Design review of a nanobody against a GGDEF domain-containing protein

The target is a GGDEF domain-containing protein from Nitrobacteraceae.

Target sequence, possibly a single domain of the protein: MNDLHAWLSQQHHGLRTFRTFQQKLETLGRDDPAQRGLCRLLSGLVGSYIEAFDEAPLPVEIAEGAYHRLLTLVESIDLNADAHRRLADINRVAESRLWR

Starting nanobody, numbered sequentially along the chain: EVQLVESGGRLVRTGGSLRLSCAASGFISSIQIIGWFRQAPGKEREVVAAIFPGYDATWHADFVKGRFTISRDNAKNTVYLQMNSLKPEDTAVYYCAANPRPPGFKASHIDYWGQGTQVTVSS

In silico complex, binder last:
Amino acid sequence: MNDLHAWLSQQHHGLRTFRTFQQKLETLGRDDPAQRGLCRLLSGLVGSYIEAFDEAPLPVEIAEGAYHRLLTLVESIDLNADAHRRLADINRVAESRLWR
Amino acid sequence: EVQLVESGGRLVRTGGSLRLSCAASGFISSIQIIGWFRQAPGKEREVVAAIFPGYDATWHADFVKGRFTISRDNAKNTVYLQMNSLKPEDTAVYYCAANPRPPGFKASHIDYWGQGTQVTVSS
Repeated sequence: MNDLHAWLSQQHHGLRTFRTFQQKLETLGRDDPAQRGLCRLLSGLVGSYIEAFDEAPLPVEIAEGAYHRLLTLVESIDLNADAHRRLADINRVAESRLWR
Repeated sequence: EVQLVESGGRLVRTGGSLRLSCAASGFISSIQIIGWFRQAPGKEREVVAAIFPGYDATWHADFVKGRFTISRDNAKNTVYLQMNSLKPEDTAVYYCAANPRPPGFKASHIDYWGQGTQVTVSS
């Protein structure tokens, strides 16, 4: 997750960034079963945003907001955490939205 | 329930101007996205412009940028599409559309449609 955050922090806020992030999540969840649940949940959050705006109007204001919300969320996640902290991170992702 | 009623469509000459209106009524406080689609004969409905009230943001399709402007008058619960420099390819039925939830604004996901207003641009 720290490597994902570092990568994400250097990207533009276009939909391609979200698609590439989703691909990186799939690789991470495949390679580390302990993180698979969190990766799947994050991928779902990102996927719903992509589905909502793919081939649809996407004002810059919404795109910038979604990018910063994702960046903040990813920064808050601790992949080295024990099961209690991981449950808290999962619940935080489950309650998150990338746009209002 | 939300009701949308379009008006203002008519025949205009190439290069002319026209303003469409969409009056919204009912449970309008729930609307998160409102805007215009158009459908030319034999073509799919395509989005023209949209307003995202919660973001105070507007969006216009590339094919109308510089020519069309979406705006709203909250006191009248009305959305407008000012259409300038009209071309024959702008001939279509124009539909007002609205969603109460923040998914993207595309035809397959629209909850509320108006009945449409015909715009015809003659050569």

Nothing here is measured in a lab: the structures and the effect of every swap are computed predictions.

The first variant combines F52L in the nanobody's CDR2 with P103E and F105M in CDR3. Binder Phe52 lies against target Pro57, Pro59 and Ile62, binder Phe105 also rests on target Pro57, and binder Pro103 grazes target Ala52 and Trp99. The calculation strongly disfavors the variant. It cannot be placed reliably on the target, so its contacts are unknown. Removing aromatic rings from a proline-rich surface is a plausible cause, though no swap can be blamed individually.

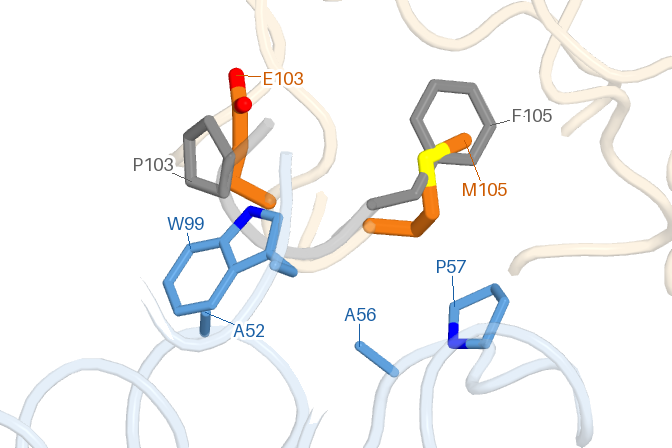
P103E and F105M are overlaid on the earlier pose, with old side chains in gray, new ones in orange, and target Ala52, Ala56, Pro57 and Trp99 in blue. Here and below, any dashes link polar atoms that lie close in one sampled model; the discussion ignores those that don't recur across predictions.

Again from the starting design, the next variant carries G54S and P100V. The backbone of binder Gly54 hydrogen-bonds to target Arg100, while binder Pro100 has no lasting contact with the target. Predicted affinity increases, and both swaps are carried forward. The serine keeps the backbone bond and the valine stays off the target, so the contacts do not explain the gain.

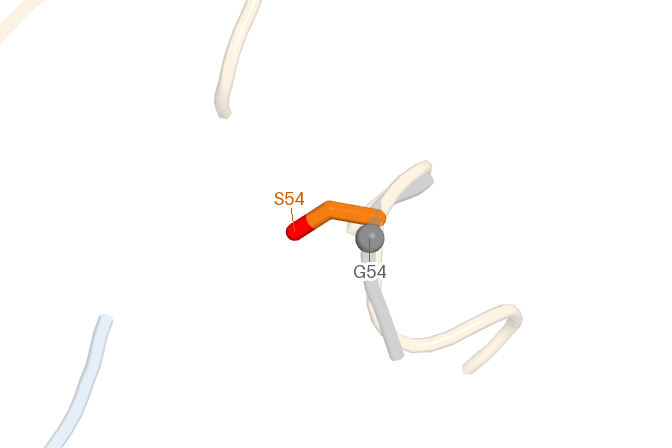
G54S is shown with no target residue close enough to draw.

I33V shortens a CDR1 side chain that does not consistently touch the target. The calculation favors it, and this becomes the best design so far. The valine makes no regular contact either, but binder Pro103 now settles against target Phe53 and Trp99. Meanwhile binder Ala50 leaves target Pro57, binder Trp59 leaves target Leu58, and binder Gly104 loses its backbone bond to target Ala52. The benefit seems indirect, perhaps because the smaller residue lets the loops seat differently.

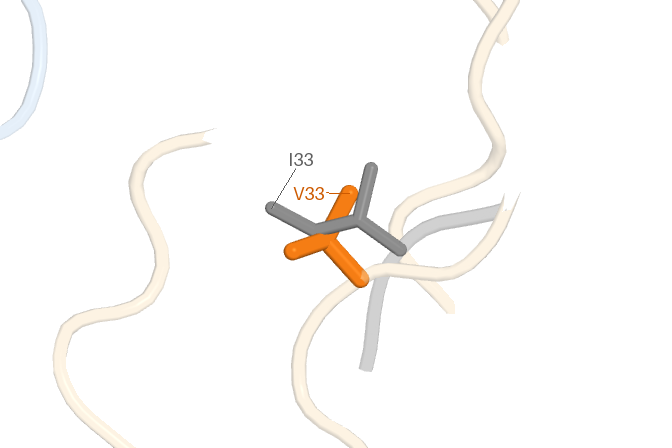
I33V is shown with no target residue within drawing range.

F52Y adds a hydroxyl to the binder ring that covers target Pro57, Pro59 and Ile62. Predicted affinity decreases sharply, so phenylalanine stays. The tyrosine lies against target Phe53, Pro59 and Ile62 and hydrogen-bonds to the backbone of target Pro57. The contact changes that came with I33V are reversed, and binder Tyr55 loses target Glu61. A polar group probably fits this largely nonpolar patch poorly, even when it finds a hydrogen-bond partner.

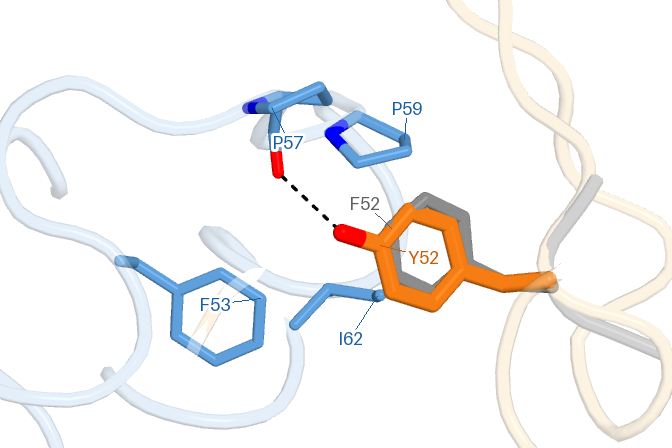
F52Y is shown beside target Phe53, Pro57, Pro59 and Ile62.

Another variant joins F52I, Y55M and G104D. Binder Phe52 covers the same proline patch, and binder Gly104 skims target Ala52 and Phe53. Binder Tyr55 lies along target Glu61, Ile62 and Arg100, hydrogen-bonding to that arginine's backbone. This combination is heavily disfavored by the calculation, and no dependable model of the complex emerges. The loss of the CDR2 rings could be responsible, as could an aspartate placed near an acidic stretch of the target.

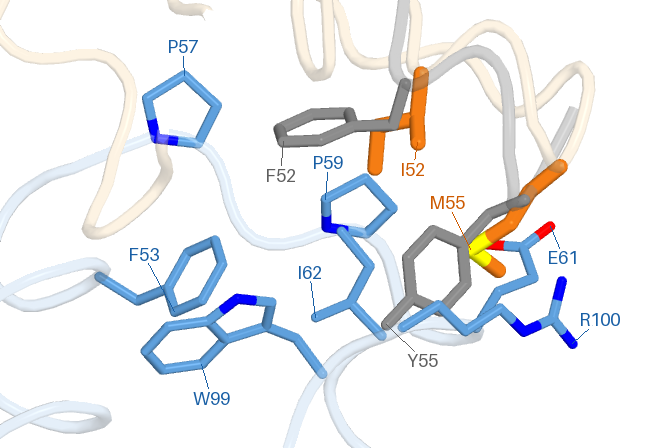
Y55M and F52I are overlaid on the earlier pose near target Phe53, Pro57, Pro59, Glu61, Ile62, Trp99 and Arg100.

A57K, G104N and K106F are tried together. Binder Ala57 touches target Pro59 and Glu61, and binder Gly104 has only its light contacts. Binder Lys106 hydrogen-bonds to the backbone of target Glu51 and Asp54 and rests against target Asp54 and Ala56. Predicted affinity decreases greatly, and the nanobody's placement becomes uncertain. Phenylalanine cannot supply a lysine's side-chain hydrogen bonds, and the other swaps may crowd positions that held small residues.

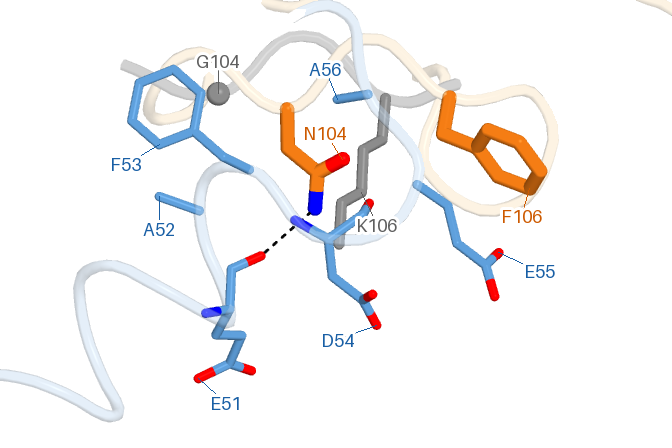
K106F and G104N are shown with the target stretch from Glu51 to Ala56.

Y55V and P103I alter the binder tyrosine that spans target Glu61, Ile62 and Arg100 and the binder proline that meets target Phe53 and Trp99. The pair is strongly disfavored by the calculation. Valine still reaches target Glu61 and Ile62 but not Arg100, which also loses its bond to the backbone of binder Ser54. Isoleucine finds no stable partner. Together the swaps appear to release the target's C-terminal end.

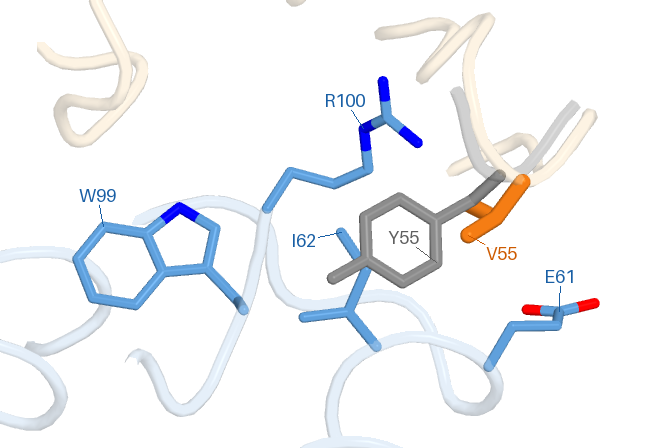
Y55V is shown with target Glu61, Ile62, Trp99 and Arg100.

S54N and Y55F change the neighboring binder residues that hydrogen-bond to target Arg100. There is a large decrease in predicted affinity. The phenylalanine ring lies against target Ile62, Trp99 and Arg100 without the hydrogen bond, and the asparagine has no persistent contact. This suggests that ring packing alone is not enough here, although the missing hydroxyl cannot be separated from the change next door.

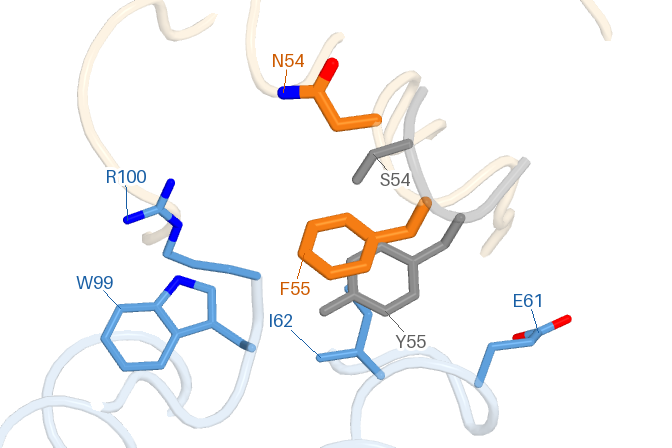
Y55F and S54N are shown near target Glu61, Ile62, Trp99 and Arg100.

The next variant carries I28T, F52Y and S54G. Binder Ile28 has no regular target partner, binder Phe52 sits on the proline patch, and binder Ser54 bonds through its backbone to target Arg100. The calculation disfavors it by a wide margin. Threonine stays off the target and glycine keeps the backbone bond. The new tyrosine again bonds to the backbone of target Pro57, while binder Tyr55 loses target Glu61. F52Y is a likely contributor, given its effect alone.

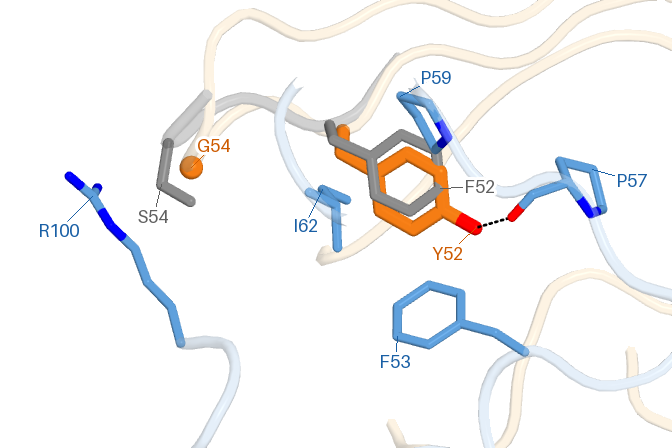
F52Y and S54G are shown with target Phe53, Pro57, Pro59, Ile62 and Arg100.

V33I, S54G and G104S affect a binder valine without direct contacts, the serine bonded to target Arg100, and the glycine that skims target Ala52 and Phe53. Predicted affinity decreases steeply. Neither binder Ile33 nor Gly54 holds a contact, and binder Ser104 only brushes target Glu51 and Ala52. Binder Trp59 regains target Leu58, but binder Tyr55 loses target Glu61. Undoing I33V probably costs something, and a side chain at binder position 104 may strain the loop.

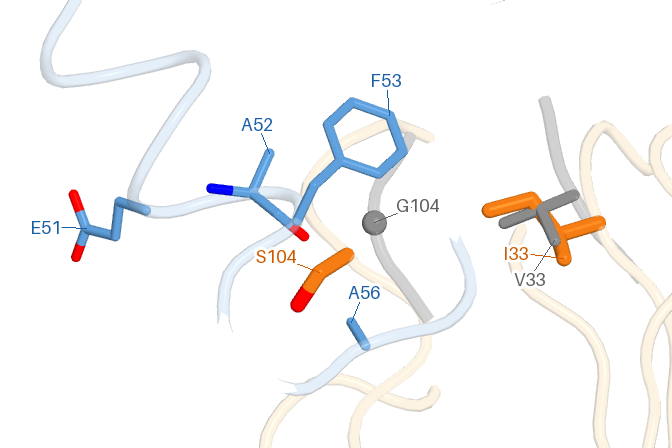
G104S and V33I are shown with target Glu51, Ala52, Phe53 and Ala56.

I28T and S54G are next combined with P102S. Binder Ile28 is off the target, binder Ser54 bonds to target Arg100, and binder Pro102 at this stage rests on target Ala52. The variant is favored by the calculation and becomes the best design so far, with all three swaps kept. Binder Ser102 lies against target Trp99, the glycine retains the backbone bond, and the threonine has no lasting contact. Binder Lys106 gains target Ala52, while binder Phe52 loses target Pro57. Replacing a rigid proline may let CDR3 fit more comfortably.

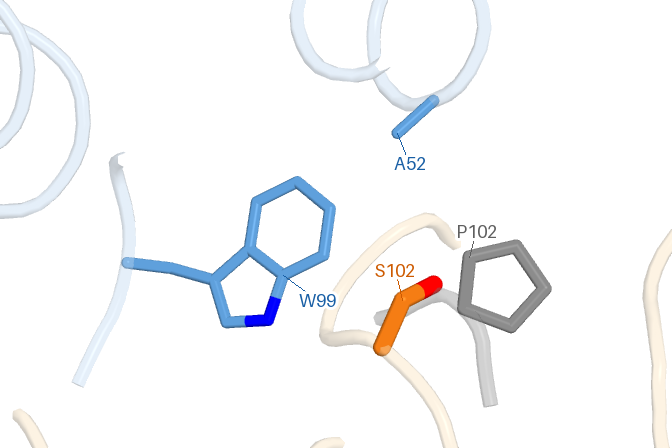
P102S is shown with target Ala52 and Trp99.

S102P alone restores proline where the binder's serine touches target Trp99. Predicted affinity decreases markedly, and serine is retained. Proline also touches that tryptophan, but binder Lys106 loses target Ala52 and binder Phe52 returns to target Pro57. This isolates the value of Ser102 in the present binder. Its advantage probably lies in loop shape, since either residue reaches the same partner.

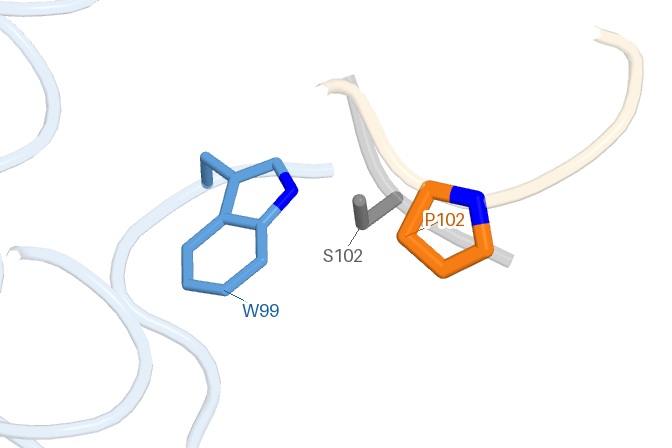
S102P is shown beside target Trp99.

Q32L and P103G replace a binder glutamine that lightly touches target Arg97, Trp99 and Arg100 and the binder proline seated on target Phe53 and Trp99. The calculation disfavors the pair. Leucine lies against target Arg100, while glycine only grazes target Ala52 and Trp99. Binder Gly54 and Tyr55 let go of target Arg100, the tyrosine bonding to the backbone of target Trp99 instead, and binder Phe52 gains target Phe53 and Pro57. The new contacts apparently do not make up for those lost.

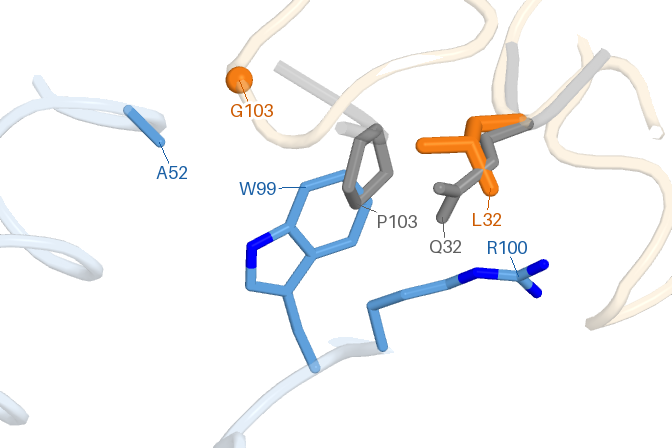
P103G and Q32L are shown with the old binder overlaid on the new pose, near target Ala52, Trp99 and Arg100.

Y55N, S102N and F105G come as a set. Binder Tyr55 spans target Glu61, Ile62 and Arg100, binder Ser102 meets target Trp99, and binder Phe105 covers target Pro57. Predicted affinity decreases greatly, with no trustworthy placement from which to read contacts. Stripping aromatic surface from both CDR2 and CDR3 is a reasonable explanation, but each swap's share is unknown.

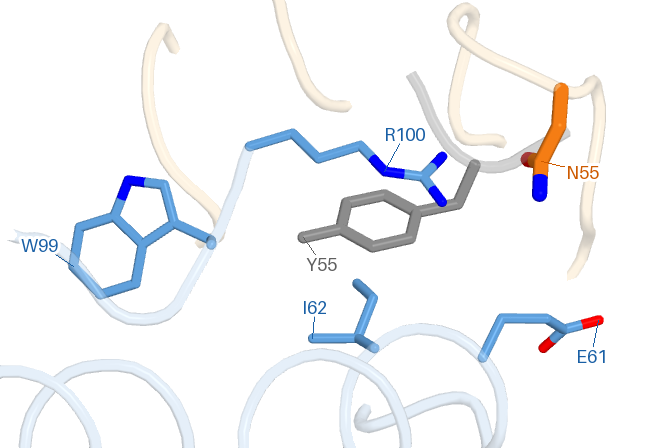
Y55N is overlaid on the earlier pose beside target Glu61, Ile62, Trp99 and Arg100.

Another variant combines F52Y, S102P and H109K. Binder Phe52 now rests on target Pro59 and Ile62 and binder Ser102 on target Trp99, while binder His109 just reaches target Glu51. The set is strongly disfavored by the calculation. The new lysine forms a salt bridge with target Glu51, the tyrosine keeps the ring's partners, and the proline touches target Ala52 and Trp99. Binder Lys106 again loses target Ala52. Any benefit from the salt bridge seems outweighed by two swaps that are each costly alone.

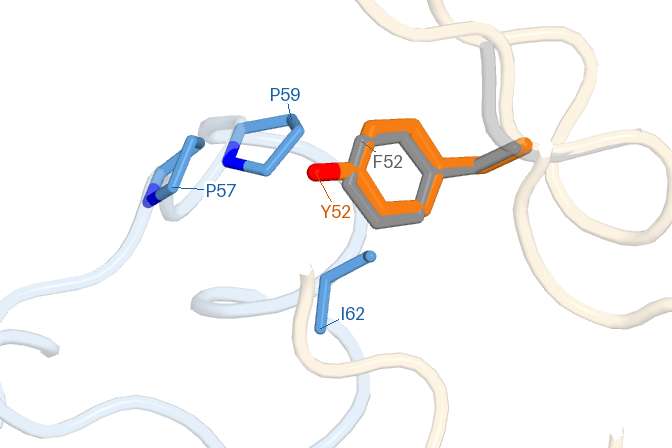
F52Y is shown with target Pro57, Pro59 and Ile62.

K106R changes the binder lysine that bonds to the backbone of target Glu51 and Asp54 and lies against target Ala52 and Ala56. Predicted affinity is essentially unchanged, so lysine stays. Arginine keeps the packing and the backbone bond to target Glu51, and trades the bond to target Asp54 for a salt bridge with Glu51. Either long, positive side chain seems to suit this acidic site.

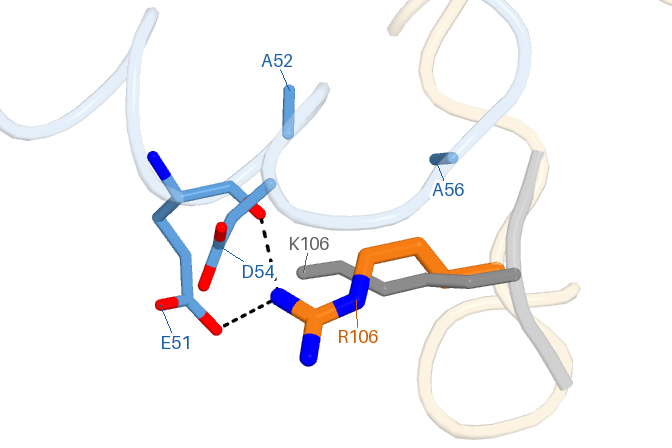
K106R is shown with target Glu51, Ala52, Asp54 and Ala56.

F52Y, S102G and G104E alter the binder ring on target Pro59 and Ile62, the serine on target Trp99, and the glycine near target Ala52 and Phe53. The calculation heavily disfavors the variant. Tyrosine keeps the ring's contacts, but binder Gly102 has no stable partner. Binder Glu104 touches target Ala52, which binder Lys106 loses. F52Y may account for much of the decrease, possibly compounded by the lost tryptophan contact and the added negative charge.

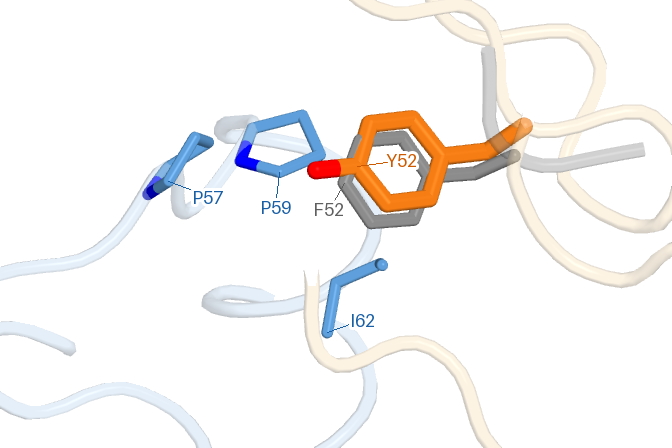
F52Y is shown against target Pro57, Pro59 and Ile62.

The best design overall is the variant that introduces I28T, S54G and P102S. It differs from the start by I28T, I33V, P100V and P102S, has much higher predicted affinity, and has a confidently modelled interface.

Its sequence is: EVQLVESGGRLVRTGGSLRLSCAASGFTSSIQVIGWFRQAPGKEREVVAAIFPGYDATWHADFVKGRFTISRDNAKNTVYLQMNSLKPEDTAVYYCAANVRSPGFKASHIDYWGQGTQVTVSS

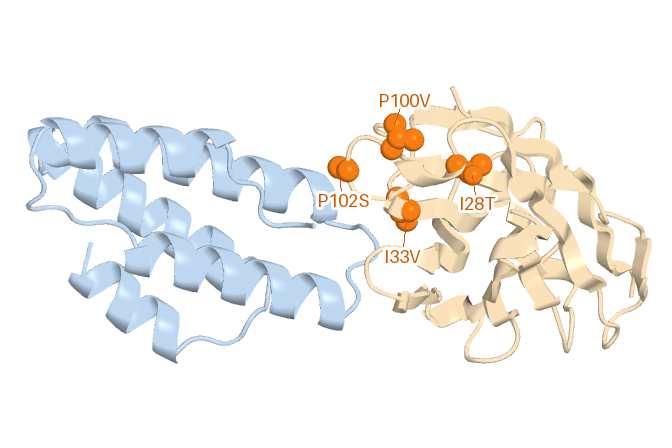
The whole final complex is shown with the target in pale blue, the binder in pale orange, and side chains that differ from the start as orange spheres.

The predictions favor a binder that covers the target's Pro57, Pro59 and Ile62 with nonpolar side chains. Binder Val47, Trp59 and Phe105 meet target Pro57, while binder Phe52 and the small Ala57 meet target Pro59. Among these, the clearest preference is for phenylalanine over tyrosine at binder position 52. At the target's C-terminal end, the predictions favor binder Tyr55, with its ring and hydrogen bond on target Arg100, next to a glycine or serine at position 54 whose backbone bonds to the same arginine.

In CDR3, the favored arrangement puts binder Ser102 on target Trp99 and binder Pro103 on target Phe53 and Trp99, followed by glycine at 104 and a lysine or arginine at 106 facing the target's acidic stretch. Valine is preferred to isoleucine at binder position 33, apparently for indirect reasons. The best-supported things to avoid in the binder are tyrosine at 52 and proline at 102. Removing the rings at 52, 55 or 105, replacing Pro103, and enlarging Gly104 are also disfavored by the calculation, though each is seen only alongside other swaps.